Interviewer: A tryptophan stands out on the strands of this site, with a second one close by. The target is a WYL domain-containing protein from Bacillota, possibly just one domain of it, and the binder is an antibody Fv.

The target sequence is MKILAEPIEAAVWFKAKEKPWPVKFRYSDREGMLRRVNVDKVISVDEIKTAGIRAFVYRCQSEIDGVMKAYELKYLVSDCRWELYKM

The starting antibody is VH: QVQLEQSGAEVKKPGSSVKVSCKASGPTSSAYPVSWVRQAPGQGLEWMGRINPTYGITNYAQKFQGRVTFTADKSTATSYMELRSLKSEDTAVYYCARDDGEGSFSDMEVWGLGTTVTVSS VL: DIVMTQSPLSLPVIPGEPASISCRSSQSSPNEYRNLLLDWYLQKPGQSPQLLIYLVSNRASGVPDRFSGSGSGTDFTLTISRVEAEDVGVYYCLQDSPGNRFTFGGGTKLEIK

Here is the predicted structure of the unmutated complex.
Amino acid sequence: MKILAEPIEAAVWFKAKEKPWPVKFRYSDREGMLRRVNVDKVISVDEIKTAGIRAFVYRCQSEIDGVMKAYELKYLVSDCRWELYKM
Amino acid sequence: QVQLEQSGAEVKKPGSSVKVSCKASGPTSSAYPVSWVRQAPGQGLEWMGRINPTYGITNYAQKFQGRVTFTADKSTATSYMELRSLKSEDTAVYYCARDDGEGSFSDMEVWGLGTTVTVSS
Amino acid sequence: DIVMTQSPLSLPVIPGEPASISCRSSQSSPNEYRNLLLDWYLQKPGQSPQLLIYLVSNRASGVPDRFSGSGSGTDFTLTISRVEAEDVGVYYCLQDSPGNRFTFGGGTKLEIK
Repeated sequence: MKILAEPIEAAVWFKAKEKPWPVKFRYSDREGMLRRVNVDKVISVDEIKTAGIRAFVYRCQSEIDGVMKAYELKYLVSDCRWELYKM
Repeated sequence: QVQLEQSGAEVKKPGSSVKVSCKASGPTSSAYPVSWVRQAPGQGLEWMGRINPTYGITNYAQKFQGRVTFTADKSTATSYMELRSLKSEDTAVYYCARDDGEGSFSDMEVWGLGTTVTVSS
Repeated sequence: DIVMTQSPLSLPVIPGEPASISCRSSQSSPNEYRNLLLDWYLQKPGQSPQLLIYLVSNRASGVPDRFSGSGSGTDFTLTISRVEAEDVGVYYCLQDSPGNRFTFGGGTKLEIK
């Protein structure tokens, strides 16, 4: 997987006493095409802390263009923003 | 805001084909996937499929596999739906719809006015 | 593909009264969050459908706050707290099915008594 670290718009479900659950997101690909991705499966969630910055990394799988693809979403906790981190 | 302009009404004989156009105008007119939805008289909405106009990637509803073809012309921001081997049951209004790219997370926020296709012998 | 079942099929209401429309999917995903890909549309007489609610409970731009959505799992509800004459039309739920395919419910026709 390649590191993208692309800021994204994400629809997220916040359940009481749980980490946020990403449901759907959008990103613009290299050709400027808007891609819409449903988060089909979250395999794992890890909390990391890098240089004092707390983040959650979601290892996900989804069907994109008829093919199952793995990717990582990253939630930057203090910034309250999401990235398409790796794909 | 993007607007979707559809081609005019068509009358067809059973066994023939119909090709409906959907032209996007306004900001981001060529960058977004287009869905096709039909509605037979007195019936509900039925999703037919979607085309990604930049890459030509299609996703057809199972019911229409093998009978429908979506195409797109990026230079004119126009998408096309062709339905073959028409039957009287294909008499319907055919809509195009797409994401506006802002606000909602709906793939079908903006809709065309619809194209009436009548199949009669 | 899943089946989306709406009830009631026809809903006559008196203006100013509340209305409630139900939508049920035939199958729940093992990943229940996938079921939250549920939208509501209104088709007014003679018009194209318009988006009302996306992702279960979020009102689309310009939609009055008398419209609300709720639900989880396989059961979803659209509620109109005070029906107005302009709310007449057919209401459809829509779910994004596995394989990135959409399925509409059969529709609920809201009419003024």

How does the antibody meet that tryptophan?

Designer: Every structure and binding verdict here is a computer prediction, not a measurement. Numbering runs sequentially along each chain. The tryptophan is target W13, and light-chain CDR-L1 rests against it. The heavy-chain loops cover target M33 and L34 and pair aspartates with target K24, R26 and R36. Each variant is compared with the parent sequence, meaning the best design so far.

Interviewer: What happens with heavy-chain N52S+G101K?

Designer: Predicted binding is essentially unchanged, so the parent sequence stays. In CDR-H3, the lysine gains a backbone hydrogen bond to target R26 and leans on L34, both of which the glycine only grazes. In CDR-H2, the shorter serine largely gives up the asparagine's contact with target M33. Gain and loss may cancel.

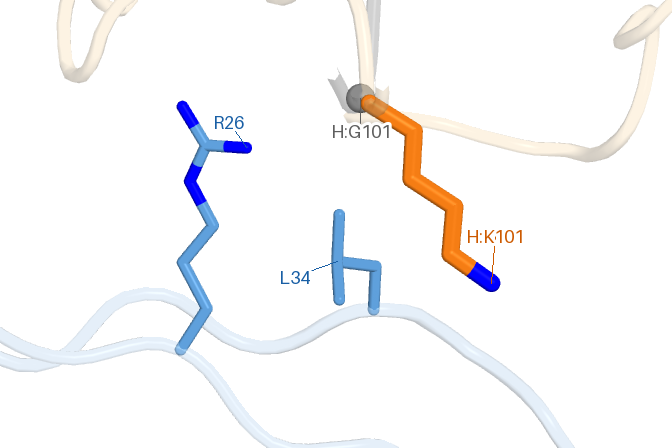
Heavy-chain G101K is shown beside target R26 and L34, with the old side chain gray, the new one orange and target residues blue. These views use one predicted model apiece and draw its polar contacts as dashes; the text goes by what most predictions agree on, which may be fewer bonds.

Interviewer: And heavy-chain A31F, in CDR-H1?

Designer: It is predicted to boost binding and enters the parent sequence. The alanine hardly reaches the target. The phenylalanine lies against target G32 and M33, and its backbone hydrogen-bonds to the backbone of L34. A larger side chain probably helps seat the loop along this strand. Elsewhere, light-chain Y33 loses its hydrogen bond to target K15.

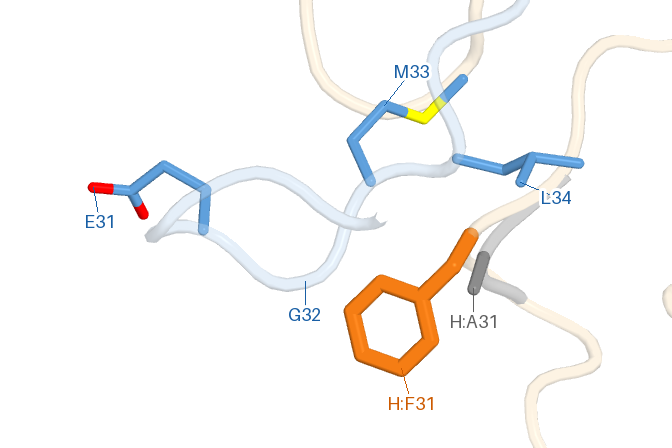
Heavy-chain A31F is shown with target E31, G32, M33 and L34.

Interviewer: How about heavy-chain F31S + light-chain D96L?

Designer: That variant underperforms severely in silico and is dropped. It removes the phenylalanine just gained, along with the CDR-L3 aspartate that hydrogen-bonds to target N38, a bond leucine's side chain cannot make. The complex has no reliable predicted arrangement, so I cannot describe new contacts or divide the blame.

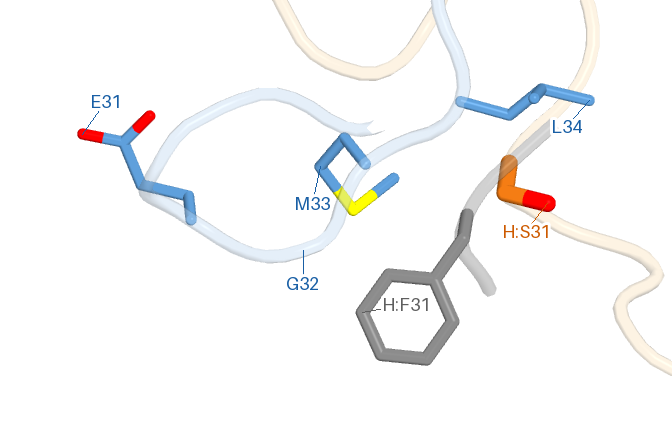
Heavy-chain F31S is shown with target E31, G32, M33 and L34.

Interviewer: What does heavy-chain G101D + light-chain L36M do?

Designer: The pair is predicted to diminish binding, and neither is kept. The methionine in CDR-L1 touches target W13 as the leucine does, while the aspartate finds no lasting partner. Heavy-chain P33, N52 and Y55 lose contact with target R36, M33 and E31, respectively. Another acid in an already acidic CDR-H3 might unsettle the loops, though the methionine could also contribute.

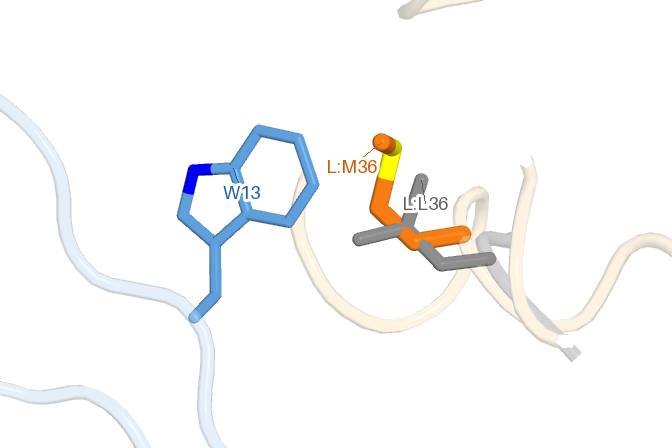
Light-chain L36M is shown with target W13.

Interviewer: Where does heavy-chain Y32E + light-chain N100Q land?

Designer: It underperforms in silico, leaving the parent sequence in place. The glutamate in CDR-H1 forms a salt bridge with target R36 but gives up the tyrosine's packing on L34. The longer glutamine in CDR-L3 loses the asparagine's hydrogen bonds to target N38 and the E63 backbone. Heavy-chain P33 and N52 also slip off target M33. The new charge pair apparently cannot cover these losses.

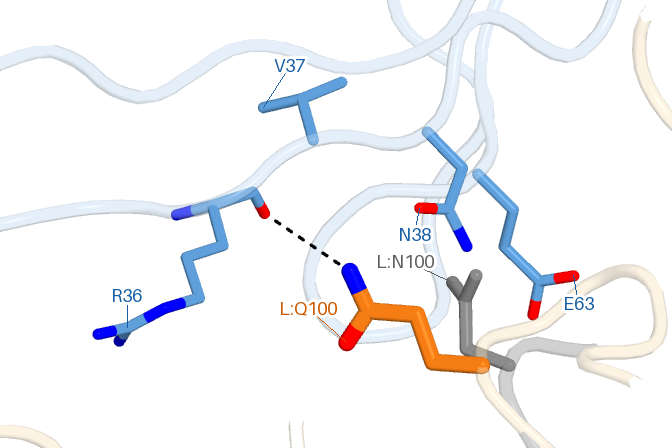
Light-chain N100Q is shown with target R36, V37, N38 and E63.

Interviewer: What about light-chain Y33F alone?

Designer: Removing that hydroxyl is predicted to diminish binding, so the tyrosine stays. Either ring packs against target W13, K15 and W21, so the local contacts don't explain the result. The losses are elsewhere, in hydrogen bonds from light-chain N31 to the target V39 backbone and from light-chain N100 to target N38 and E63. A shift in how the light chain sits is one possibility.

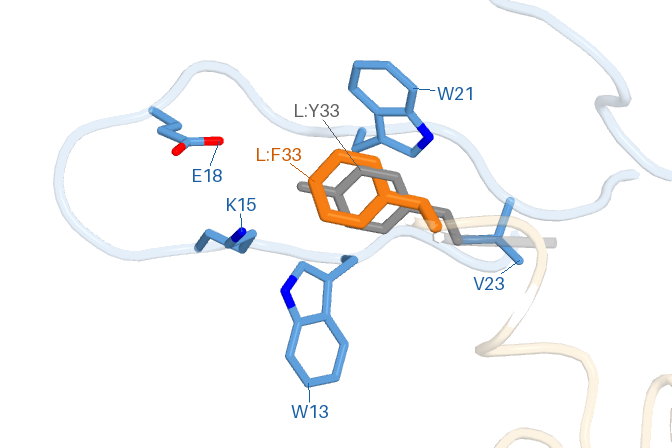
Light-chain Y33F is shown with target W13, K15, E18, W21 and V23.

Interviewer: How does heavy-chain N52L+S106G fare?

Designer: It outperforms the parent sequence in silico, and both substitutions are carried forward. Leucine keeps the contact with target M33 and offers that methionine a more hydrophobic partner. In CDR-H3, the serine has no consistent contact, whereas the glycine's backbone hydrogen-bonds to target R36, as the backbone of heavy-chain F105 now does too. Either substitution, or both, could supply the gain.

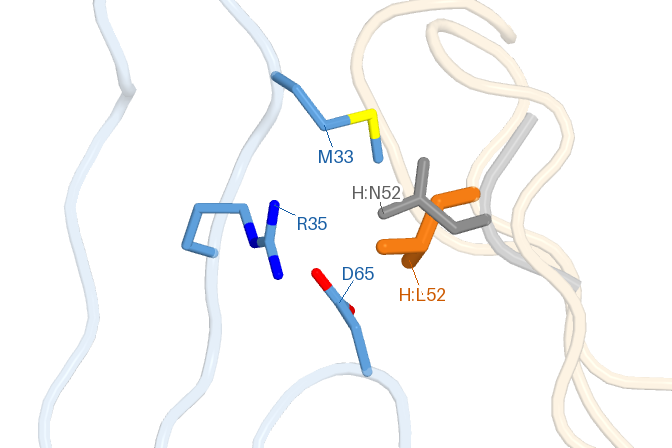
Heavy-chain N52L is shown with target M33, R35 and D65.

Interviewer: And light-chain R34P, in CDR-L1?

Designer: The proline is predicted to boost binding and joins the parent sequence. The arginine's salt bridge to target D40 disappears, and the proline ring settles against W13 instead. Light-chain Y33 gains a hydrogen bond to the target V39 backbone, and light-chain P98 now touches D40. I infer that a stiffer loop fitted to the tryptophan is worth more here than the charge pair.

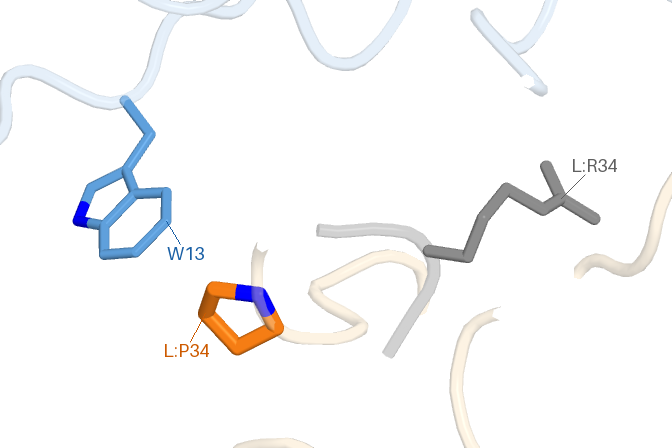
Light-chain R34P is shown with target W13, the old binder overlaid on the new pose.

Interviewer: What comes of light-chain L37H?

Designer: It ties in silico and is not adopted. The leucine packs against target V23, K24 and N38, and the histidine holds on to V23 and N38. This CDR-L1 position seems to accept a more polar side chain that covers much of the same surface.

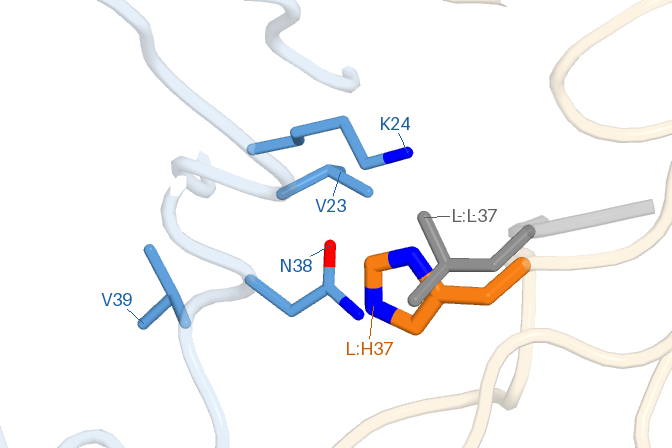
Light-chain L37H is shown with target V23, K24, N38 and V39.

Interviewer: What about heavy-chain Y55T, in CDR-H2?

Designer: This one is predicted to diminish binding, so the tyrosine remains. It hydrogen-bonds to target D29 and spreads across D29, E31 and M33, while threonine merely brushes E31. The smaller residue probably lacks the reach for either job. Packing on target G32 and L34 also thins, and heavy-chain R50 ends up near the like-charged target R35.

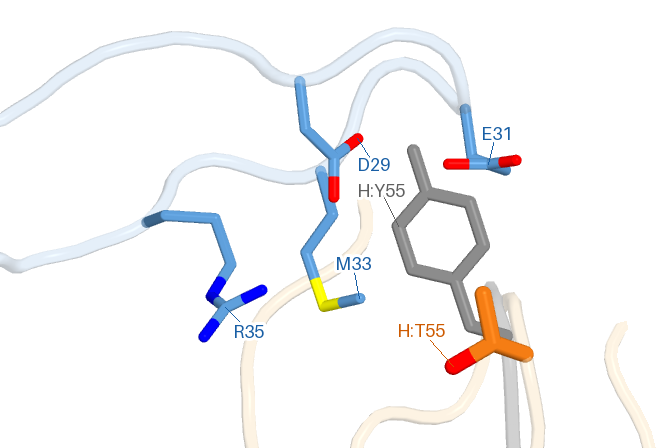
Heavy-chain Y55T is shown with target D29, E31, M33 and R35.

Interviewer: And heavy-chain Y32R+G103S?

Designer: The variant comes out level in silico, and the parent sequence stands. Arginine preserves the tyrosine's packing on target L34, which the earlier glutamate does not, so that contact may matter more than the ring. The serine loses the glycine's backbone hydrogen bond to target R26, and heavy-chain D99 loses its salt bridge there. Light-chain Y33 moves from target W13 toward K41 and V42, perhaps compensating.

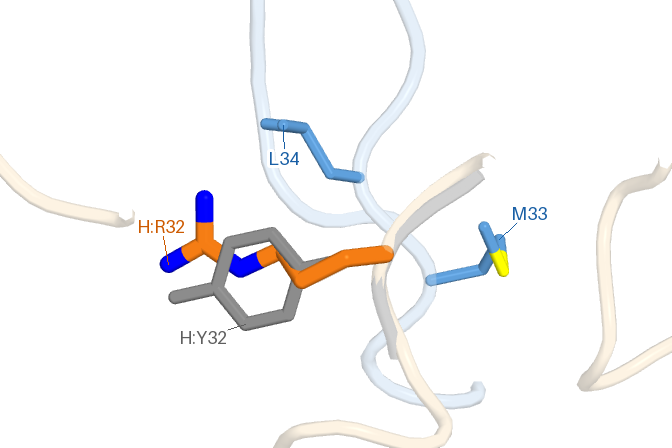
Heavy-chain Y32R is shown with target M33 and L34.

Interviewer: What does heavy-chain G106Q change?

Designer: Predicted binding holds steady, and the glycine stays. Glutamine makes the same backbone hydrogen bond to target R36, so that bond does not require glycine's small size or flexibility. Heavy-chain D99 trades its contacts with target R26 and L34 for packing on R36, apparently an even exchange.

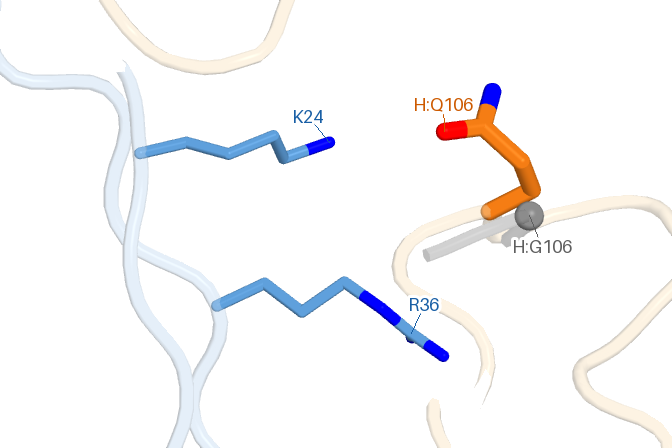
Heavy-chain G106Q is shown with target K24 and R36.

Interviewer: How about light-chain L55F, in CDR-L2?

Designer: It makes no appreciable difference in silico and is left out. The phenylalanine packs against target A11 and K24, which the leucine only skims. There is evidently room for a ring, but the contacts don't explain why filling it brings no gain.

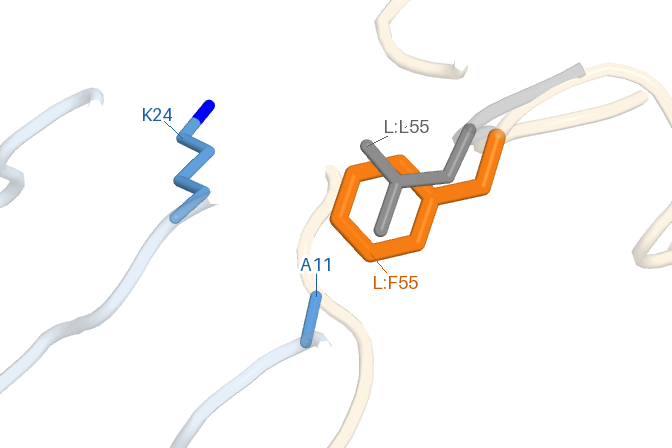
Light-chain L55F is shown with target A11 and K24.

Interviewer: And light-chain Y33R?

Designer: The prediction is about the same as for the parent sequence, which is retained. Arginine still lies against target W13 and W21. It loses the tyrosine's hydrogen bond to the V39 backbone and gains a salt bridge with target E18, but sits near the positive K15. Since phenylalanine underperforms in an earlier background, this position may prefer a large side chain with a polar tip.

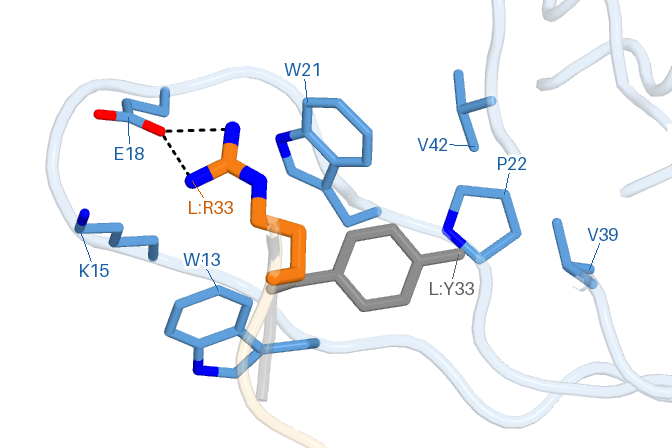
Light-chain Y33R is shown with target W13, K15, E18, W21, V39 and V42.

Interviewer: What happens with heavy-chain F31R?

Designer: Binding is predicted to stay much as it is, so the phenylalanine is kept. Arginine preserves the backbone hydrogen bond to target L34, adds one to G32, and packs along G32 and M33, though light-chain Y33 loses touch with target W13. The advantage over alanine therefore seems to come from size and backbone placement more than aromatic character.

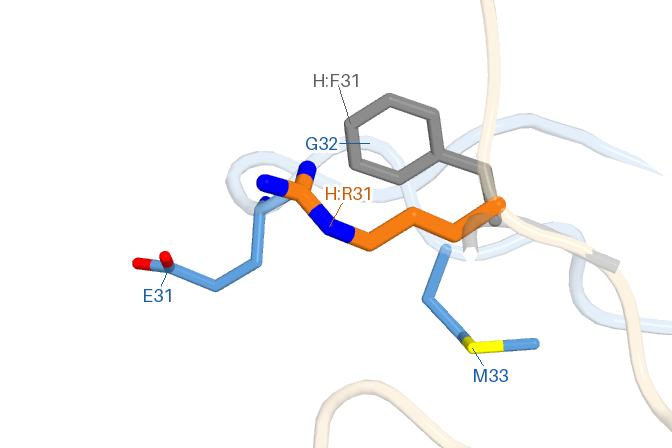
Heavy-chain F31R is shown with target E31, G32 and M33.

Interviewer: What about light-chain N31I?

Designer: In silico it is a draw, and the parent sequence carries on. The asparagine in CDR-L1 hydrogen-bonds to the target D40 backbone, whereas isoleucine has no persistent contact. Light-chain Y33 again leaves target W13. Those two contacts appear dispensable when the rest of the interface holds.

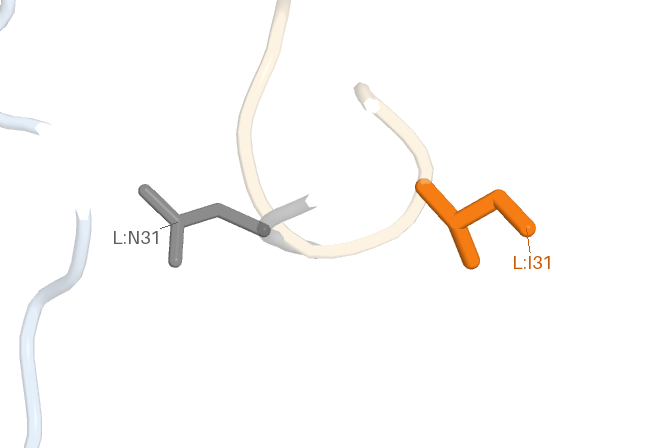
Light-chain N31I is shown with the old binder overlaid on the new pose and no target residue near enough to draw.

Interviewer: And light-chain L37P+L55S?

Designer: Together they are predicted to diminish binding sharply, and both are discarded. Proline keeps the leucine's contact with target K24 but loses V23 and N38, while serine only grazes K24. Heavy-chain D107 loses its salt bridge to target K24, light-chain L36 leaves W13, and light-chain Y33 loses its bond to V39. The proline may distort CDR-L1, but its effect cannot be separated from the serine's.

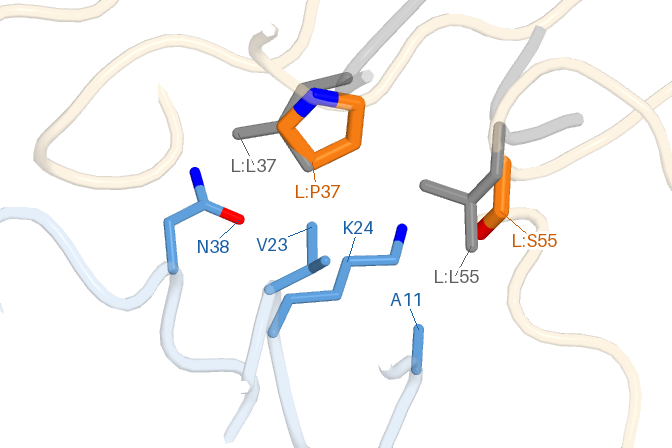
Light-chain L37P+L55S is shown with target A11, V23, K24 and N38.

Interviewer: Which design comes out best overall?

Designer: The one combining heavy-chain A31F+N52L+S106G with light-chain R34P. It outperforms the starting antibody by a wide margin in silico, with a confidently predicted interface.

Its sequence is VH: QVQLEQSGAEVKKPGSSVKVSCKASGPTSSFYPVSWVRQAPGQGLEWMGRILPTYGITNYAQKFQGRVTFTADKSTATSYMELRSLKSEDTAVYYCARDDGEGSFGDMEVWGLGTTVTVSS VL: DIVMTQSPLSLPVIPGEPASISCRSSQSSPNEYPNLLLDWYLQKPGQSPQLLIYLVSNRASGVPDRFSGSGSGTDFTLTISRVEAEDVGVYYCLQDSPGNRFTFGGGTKLEIK

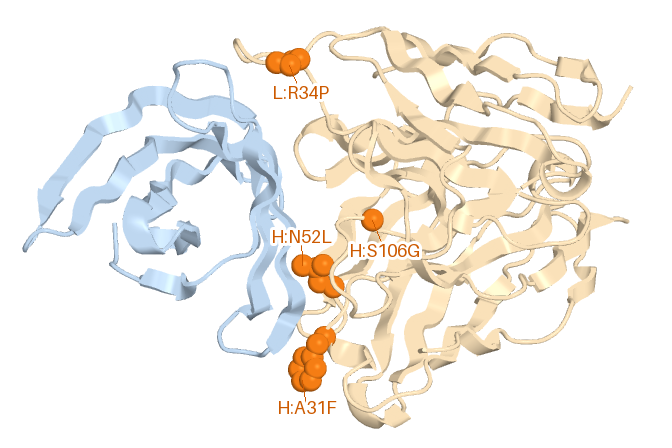
The whole final complex is shown with the target pale blue, the binder pale orange and side chains differing from the start as orange spheres.

Interviewer: So what does this target want from a binder?

Designer: The predictions favor close packing along target G32 to L34. That means a large side chain at heavy-chain 31, phenylalanine or arginine, and one that reaches L34 at heavy-chain 32. Heavy-chain L52 lies against target M33, and Y55 extends to D29. Around target W13 and V23, they favor proline at light-chain 34, a large polar-tipped residue at light-chain 33, and leucine or histidine at light-chain 37.

Between these patches, heavy-chain F105 spans target E9 to A11 and K24 to R26. Heavy-chain D99 and D107 meet target K24, R26 and R36, supported by CDR-H3 backbone hydrogen bonds. No variant replaces those three heavy-chain residues, so their importance is inferred from contacts alone.

The predictions argue against shortening heavy-chain Y55 to threonine or stripping the hydroxyl from light-chain Y33. Paired substitutions also suggest caution about proline at light-chain 37, extra acids at heavy-chain 32 or 101, and disturbing the light-chain partners of target N38. A new salt bridge alone is no assurance of better predicted binding, while packing and backbone hydrogen bonds accompany every gain.